# Side-chain changes in an antibody Fv modelled against acyl carrier protein

The target is an acyl carrier protein from Oscillospiraceae: MSVEEIFQTMSELVAEQFAMEPAEVTMDTSFEEDLGADSVDLVDLVMAMEEEFEVGEIQEEDLKTLKTVGDAVNYIASKVKS

The starting binder is an antibody Fv: VH: EVQLVQSGAEVKKPGASVKVSCKASGYRSRSYIIYWVRQAPGQGLEWIGEIRSRYGETNFNEKFKSRATLTVDTSTSTAYLELSSLRSEDTAVYYCARGSGFSYWGQGTLVTVSS VL: DIQMTQSPSSLSASVGDRVTITCKASQNISRTLAWFQQKPGKAPKGLIRSASILLSGVPSRFSGSGSGTDFTLTISSLQPEDFATYYCQQSYDDPLTFGQGTKVEIK

Structure prediction before any mutation:
């Protein structure tokens, strides 16, 4: 999958979780500051990512680095072979 | 469209059980939390519990923990609330909800418990 | 348990009025507060999450503010479709709890 395909899918997951439009999501969208995500929200989103992209369990140390939608997209891109 | 569709109204006698279904459709993610809330006639809202779809992990309001069972059938995207040992005070509309901040709600299921 | 207390319990207002509803938590809940609208015979409808974030499809005349224990829902210019009961809800700690509701009626 290309970065753009991953972003489009990620935007749909985020929009669904947070009840917003996919078009409102950008690579710079911050989970905490823009989406108001708490720890439960982040766990839910991560579990949705794991299932959607089939990347296996995301480790806690990697999870800490995911502050924006762009961070999540780039992380998935690094795990998925095209 | 994103929807939660619940099963129809039920009339039960004290001591019986009821099972309410909540079918999700139009959602992309298959890993989510379903919340259950009820509202007695003329009253406010009361949280019953929640279930995470992926591994069936549950969390209950202690008030209901001994009588409530939450399950999910992931193949049909349907969550279930079963409430046993019904009493007249269990008469309420039962709702399922989903998403951050309870952003999506089912239409509600009226359960009437009459002696 | 965290008690959520709404003020007022009911109010009467005219179309075009600015309406303010408050919600007070019995302890600090950070920004972990949602607002819902419910019309008679209908399910609640989400308006705001995380104290101030407007949900998709909710008119911009609705806004939320606050953090900690004191929260406000504001309707800047009341419309005929806004006559309903409004609830706040905390998700900071179990059990999740709701305010008792504020009924907004036509004057």

The site is largely helical and acidic. On the target, Glu12, Glu16, Asp41, Asp44 and Glu50 to Glu52 lie among the nonpolar Leu13, Phe18, Leu35 and Met47, with Ala19 to Glu21 in an adjoining loop.

Numbering is sequential along each chain. Binder residues are marked heavy or light, and unmarked residues belong to the target. Each step modifies the parent, the best design so far. All structures, and all gains, losses and ties, are computed rather than measured.

## Heavy S31I, R52K and F102L

Heavy Ser31 and Arg52 lie against Met47, and the arginine forms a salt bridge with Asp44. Heavy Phe102 has no steady target contact. Against the parent, the variant likely ties on binding, and it is set aside.

None of the new residues holds a target contact. Heavy Tyr32 now meets Met47 and Ala48, and heavy Val2 meets Glu16 as heavy residues 27 to 29 lose contacts there. These gains and losses may cancel.

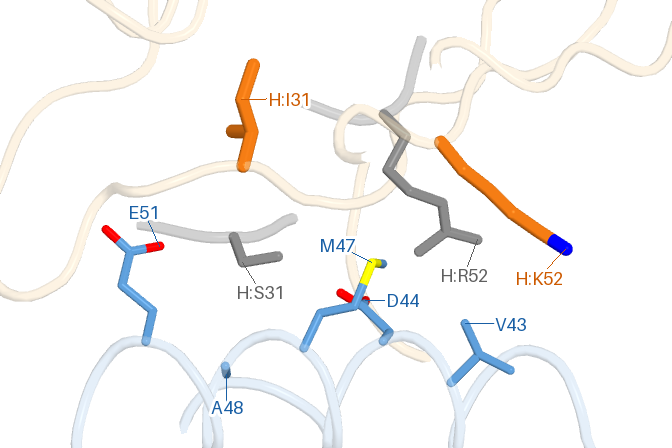
Heavy R52K and S31I near Asp44 and Met47, with old side chains gray, new ones orange and target residues blue. Throughout, dashed lines are the polar contacts of just the one model drawn; the discussion ignores those that don't recur across predictions.

## Heavy R28G

Heavy Arg28 forms salt bridges with Glu12 and Glu52, rests against Leu13 and hydrogen-bonds to Glu16 through its backbone. Predicted binding after R28G is far worse than the parent's.

The variant cannot be placed reliably on the target. Glycine offers neither charge nor a nonpolar stem, so the loss suggests that this arginine anchors the loop.

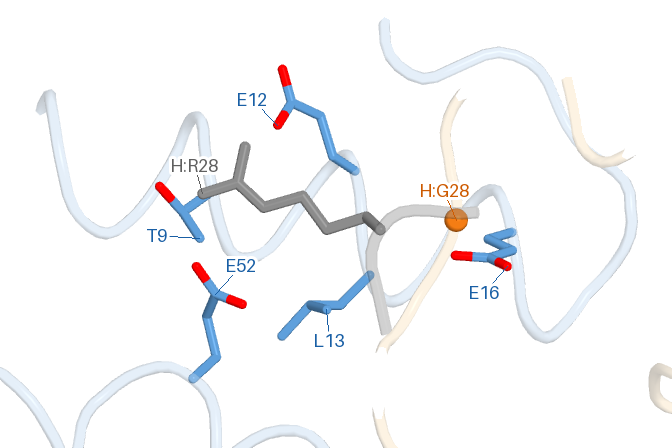
Heavy R28G with Glu12, Leu13, Glu16 and Glu52.

## Heavy Y27K and S100Y, light T32R

Heavy Tyr27 lies against Glu16, and light Thr32 grazes Asp38. Heavy Ser100 touches Phe18, hydrogen-bonds to Asp41 and pairs its backbone with that of Gln17. The computed binding outlook for these changes is negative.

The binding geometry becomes uncertain. Tyrosine may be too bulky for the serine's niche, although any of the changes could be responsible.

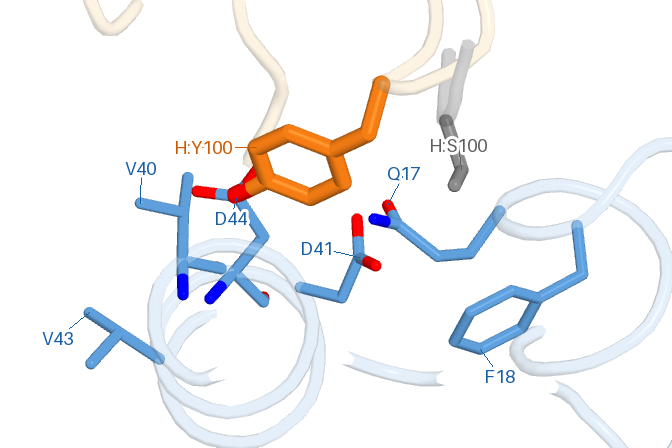
Heavy S100Y, laid onto the parent's pose, near Gln17, Phe18 and Asp41.

## Heavy R98N and Y104N, light S56T

Heavy Arg98 forms a salt bridge with Glu16, while heavy Tyr104 hydrogen-bonds to that residue's backbone and touches Ala19. Light Ser56 bonds to the Ala19 backbone and to Glu21, and touches Met20. With these changes in place, the binder is predicted to underperform the parent.

No dependable pose emerges. The short, neutral asparagines probably weaken the hold on Glu16, but their effect cannot be separated from the threonine's.

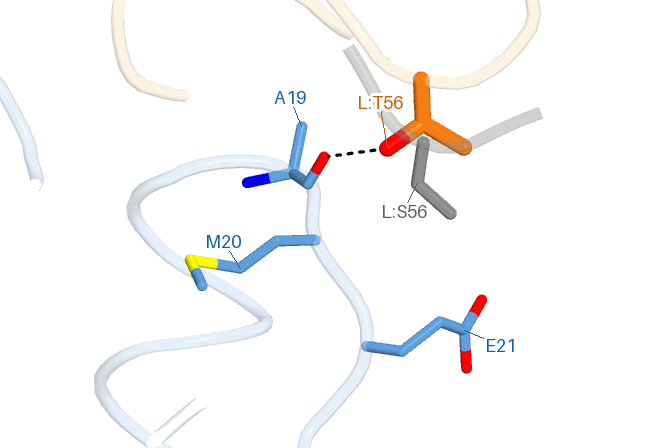
Light S56T beside Ala19, Met20 and Glu21.

## Heavy R54Q

Heavy Arg54 lies against Met47, hydrogen-bonds to its backbone and forms a salt bridge with Glu50. The binder with R54Q is expected to match the parent, which is retained.

Glutamine keeps only the packing against Met47. The charge thus seems dispensable here, perhaps because an exposed salt bridge gains little over solvation by water.

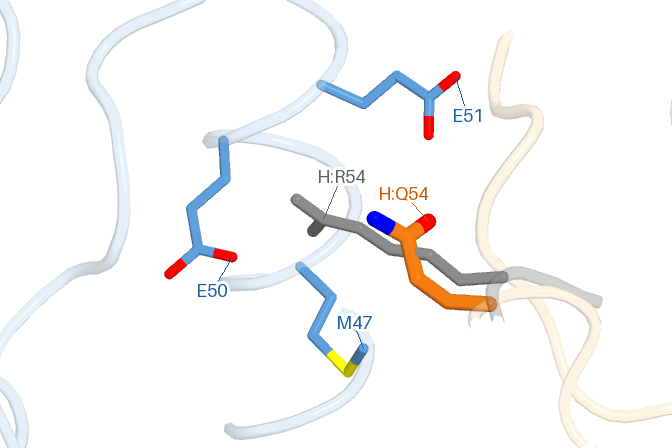
Heavy R54Q with Met47, Glu50 and Glu51.

## Heavy S31Y

Heavy Ser31 sits against Met47. For the S31Y variant, the predicted strength of binding shrinks.

The model finds no trustworthy arrangement. Since isoleucine was tolerated here alongside other changes, the difficulty may be fitting a long, rigid aromatic side chain against the helix.

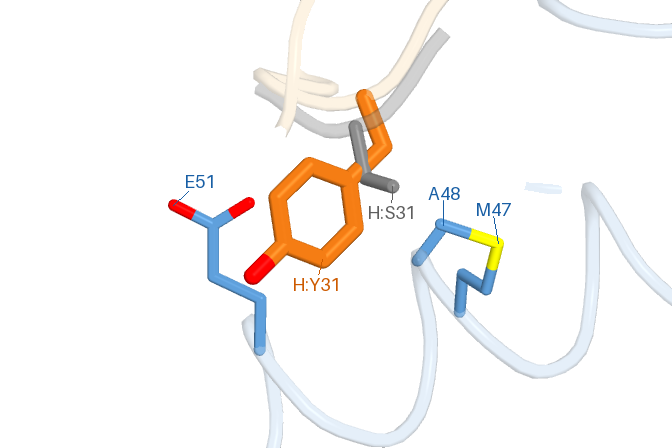
Heavy S31Y near Met47, Ala48 and Glu51.

## Light R49S

Light Arg49, a framework residue, hydrogen-bonds to the backbones of Phe18 and Leu35 and rests against Phe18. Against the parent, R49S likely loses heavily on binding.

The complex no longer takes a well-defined form. Serine is presumably too short to bridge these separate stretches of backbone, as arginine can with its long stem and guanidinium group.

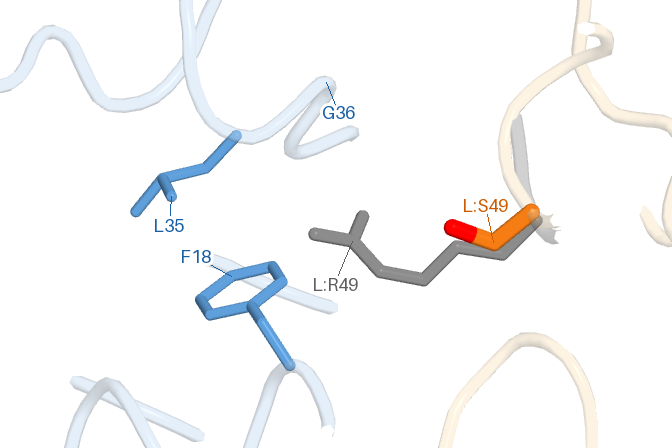
Light R49S, laid onto the parent's pose, with Phe18, Leu35 and Gly36.

## Heavy S31A, F102L and S103A

Heavy Ser31 contacts Met47, heavy Phe102 has no steady partner on the target, and heavy Ser103 brushes Gln17 and Ala19. Predicted binding after these changes is far better than the parent's, and the variant becomes the new parent.

Heavy Ala31 stays against Met47, heavy Leu102 remains out of contact, and heavy Ala103 just reaches Ala19. Elsewhere in the heavy chain, Arg54 gains a salt bridge with Glu51, Ser100 settles against Gln17 and Tyr104 against Glu16, while Tyr55 leaves Met47. Smaller side chains may let the loops seat more closely, but no single change can be credited.

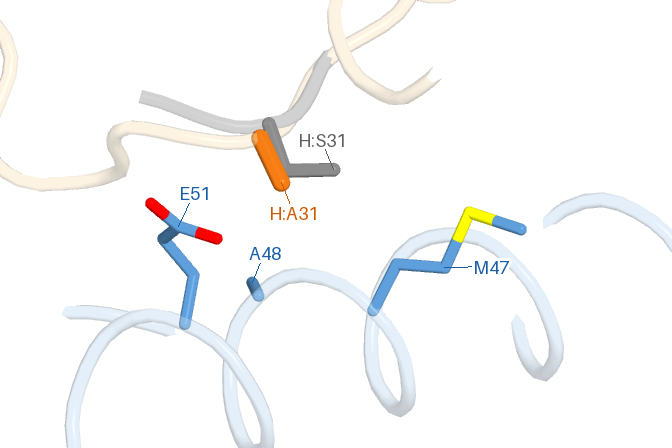
Heavy S31A beside Met47, Ala48 and Glu51.

## Heavy R28Y and Y104R

Heavy Arg28 links Glu12 and Glu52 across Leu13, and heavy Tyr104 engages Glu16 and Ala19. The computed binding outlook for this pair is strongly negative.

Heavy Tyr28 hydrogen-bonds to Thr9 and lies against Glu12, Leu13 and Glu52, but cannot form salt bridges. Heavy Arg104 finds no lasting partner, and heavy Ser100 loses its packing against Gln17. Both changes may contribute. Positive charge appears to help only where it can reach a partner.

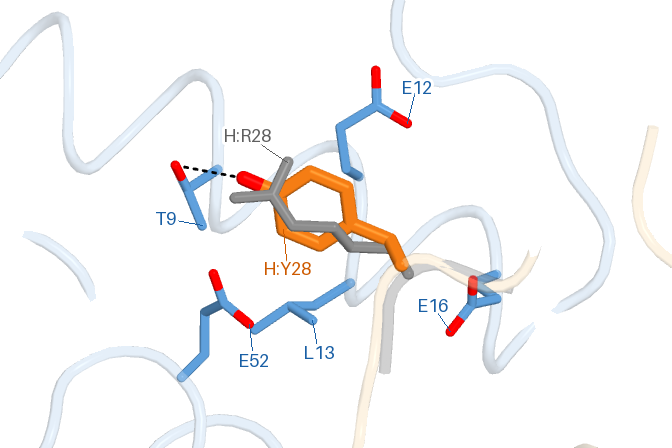
Heavy R28Y with Thr9, Glu12, Leu13 and Glu52.

## Light L55T

Light Leu55 rests against Ala19. With L55T in place, the binder is predicted to underperform the parent.

Threonine only grazes Ala19, and heavy Tyr104 loses its packing against Glu16. A shorter, more polar side chain probably covers the alanine poorly and may give the tyrosine less support.

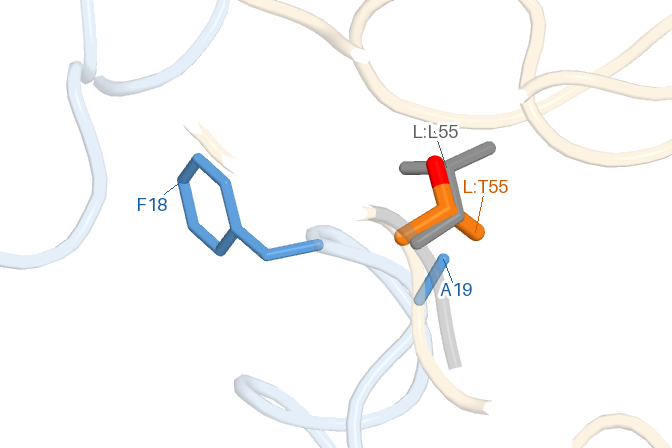
Light L55T beside Phe18 and Ala19.

## Heavy R28M and S100P

Heavy Arg28 pairs with Glu12 and Glu52, while heavy Ser100 bonds to the Gln17 backbone and to Asp41. The binder with both changes is expected to fall far short of the parent.

Its position on the target is unresolved. Methionine lacks the charge, and proline lacks both a hydroxyl and a backbone NH, so either could account for the loss.

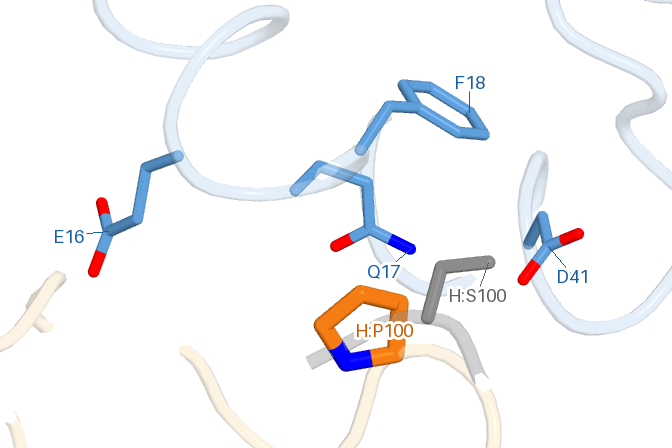
Heavy S100P with Gln17, Phe18 and Asp41.

## Heavy A31I and light I53D

Heavy Ala31 touches Met47, and light Ile53 touches Leu35. For this variant, the predicted strength of binding shrinks sharply.

No convincing pose is obtained. Aspartate is the likelier culprit, since it brings negative charge to a nonpolar contact near Asp34, and heavy Ile31 appeared earlier in a tie. That tie had a different background, however, so isoleucine may also contribute.

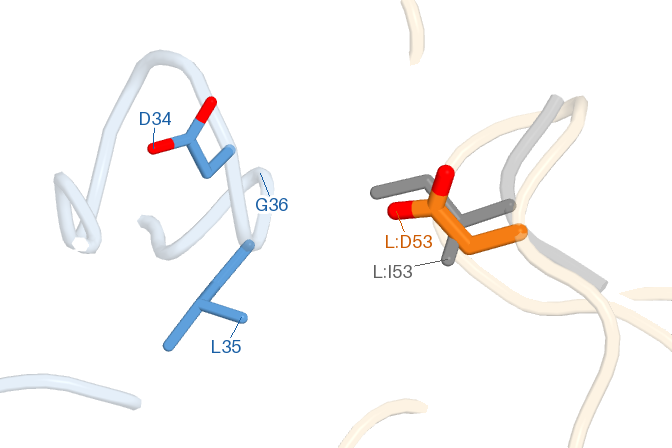
Light I53D near Asp34, Leu35 and Gly36.

## Heavy R30K and E57L

Heavy Arg30 lies against Glu51 and hydrogen-bonds to its backbone, whereas heavy Glu57 makes no steady target contact. Against the parent, this pair likely wins on binding, and both changes are carried forward.

Heavy Lys30 only brushes Glu51, and heavy Leu57 stays clear of the target. Heavy Ala31 gains contact with Glu51, and heavy Arg52 trades its Asp44 salt bridge for packing against Val43 and Met47. The contacts do not clearly explain the gain, though removing a negative charge may reduce repulsion from the acidic target.

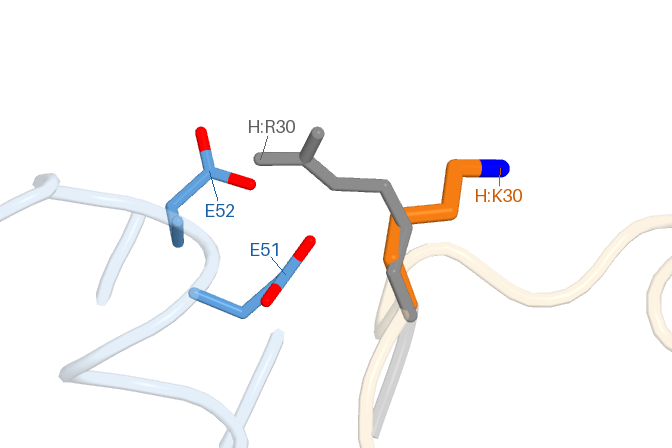
Heavy R30K beside Glu51 and Glu52.

## Heavy R54G and Y55N

Heavy Arg54 forms salt bridges with Glu50 and Glu51. Both it and heavy Tyr55 now lie against Met47, and the tyrosine hydrogen-bonds to Glu50. Predicted binding after these changes is worse than the parent's.

Heavy Asn55 still contacts Met47, but heavy Gly54 hardly does, and the bonds to the glutamates disappear. Heavy Ala31 leaves Glu51, while heavy Arg28 gains packing against Glu12 and Leu13. Given the earlier tie with R54Q, lost coverage of the helix may matter more than lost charge.

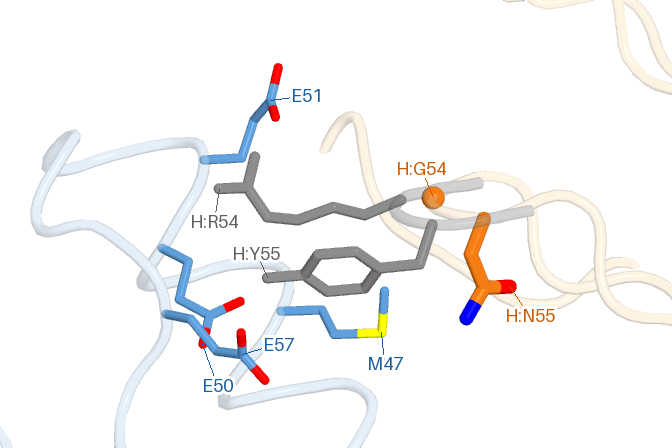
Heavy R54G and Y55N with Met47, Glu50 and Glu51.

## Heavy R52K

In this parent, heavy Arg52 rests against Val43 and Met47. The computed binding outlook for R52K is positive, and the variant becomes the parent.

Lysine keeps the same partners, and heavy Arg28 gains packing against Leu13. The contacts explain little, but with the Asp44 salt bridge already gone, the slimmer lysine may fit this nonpolar patch better. R52K was also part of the first step's tie, so its benefit may depend on the surrounding residues.

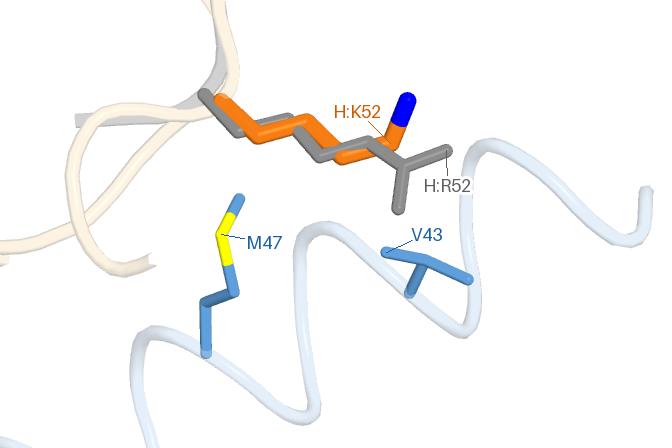
Heavy R52K beside Val43 and Met47.

## Heavy R28Y, S53M and Y55E

Heavy Arg28 bridges Glu12 and Glu52, heavy Ser53 skims Met47, and heavy Tyr55 engages Met47 and Glu50. With these changes in place, the binder is predicted to underperform the parent by a wide margin.

Heavy Tyr28 lies against Leu13, Ala48 and Glu52, hydrogen-bonding to the last. Heavy Met53 holds no contact, and heavy Glu55 keeps Met47 but loses the bond to Glu50. Contacts around Glu16 rearrange, and heavy Ile33 leaves Met47. Losing a positive charge while adding a negative one probably suits this acidic surface poorly, though no change is isolated.

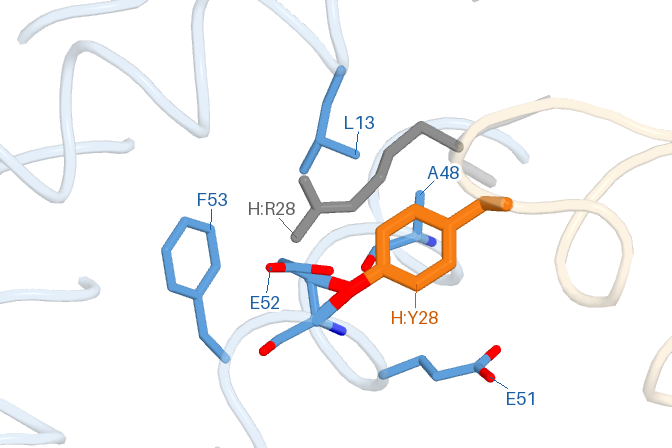
Heavy R28Y, with the parent laid onto the new pose, near Leu13, Ala48 and Glu52.

## Heavy Y55N

Heavy Tyr55 lies against Met47 and hydrogen-bonds to Glu50. The binder with Y55N alone is expected to bind less well than the parent.

Asparagine makes no lasting target contact. Heavy Arg28 slips from Leu13 and heavy Tyr104 from Ala19, although light Thr32 gains Asp38. Asparagine seems too short to serve both of the tyrosine's partners, which may also explain the loss when it accompanied R54G.

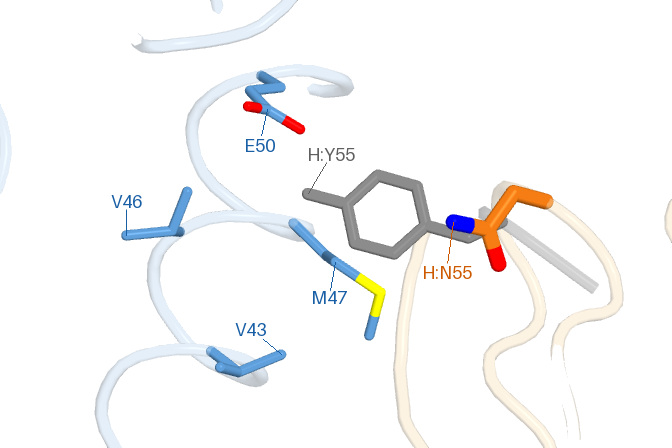
Heavy Y55N with Met47 and Glu50.

## The final design

The best design overall carries heavy R30K, S31A, R52K, E57L, F102L and S103A, with the light chain unchanged. It is predicted to bind far better than the start, through a confidently modelled interface.

Its sequences are: VH: EVQLVQSGAEVKKPGASVKVSCKASGYRSKAYIIYWVRQAPGQGLEWIGEIKSRYGLTNFNEKFKSRATLTVDTSTSTAYLELSSLRSEDTAVYYCARGSGLAYWGQGTLVTVSS VL: DIQMTQSPSSLSASVGDRVTITCKASQNISRTLAWFQQKPGKAPKGLIRSASILLSGVPSRFSGSGSGTDFTLTISSLQPEDFATYYCQQSYDDPLTFGQGTKVEIK

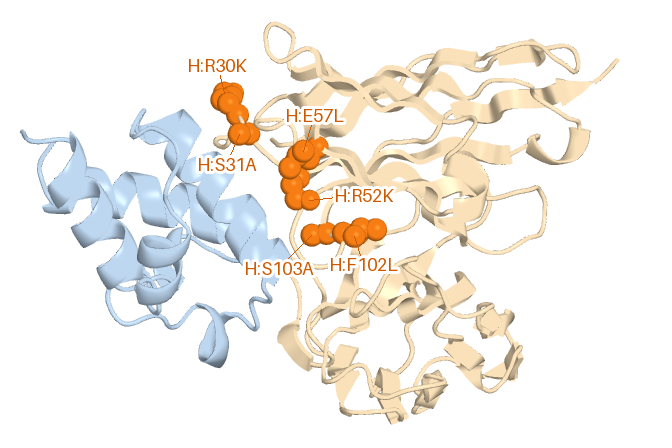
The final complex, with the target pale blue, the binder pale orange and side chains that differ from the start as orange spheres.

## What this target wants from a binder

The predictions favor arginine at heavy 28, between Glu12 and Glu52, and at light 49, against the backbones of Phe18 and Leu35. Removing either alone brings a large predicted loss. Around Met47, they favor tyrosine at heavy 55, lysine at heavy 52 in the final background, and a small residue at heavy 31. Heavy 54 tolerates glutamine, at least in the starting design. Ala19 is better covered by leucine than by threonine at light 55.

Evidence from combined changes is less certain. It supports keeping heavy Arg98 and Tyr104 at Glu16, heavy Ser100 at Gln17 and Asp41, light Ile53 at Leu35 and light Ser56 at the loop around Met20. The adopted residues at heavy 30, 57, 102 and 103 make little or no target contact, so any benefit is probably indirect.

The predictions disfavor removing the anchoring arginines, placing an aromatic ring at heavy 31, and shortening the side chains that cover Ala19 or reach Glu50 from heavy 55. More tentatively, they also disfavor tyrosine or proline at heavy 100 and new acidic residues facing this already acidic site.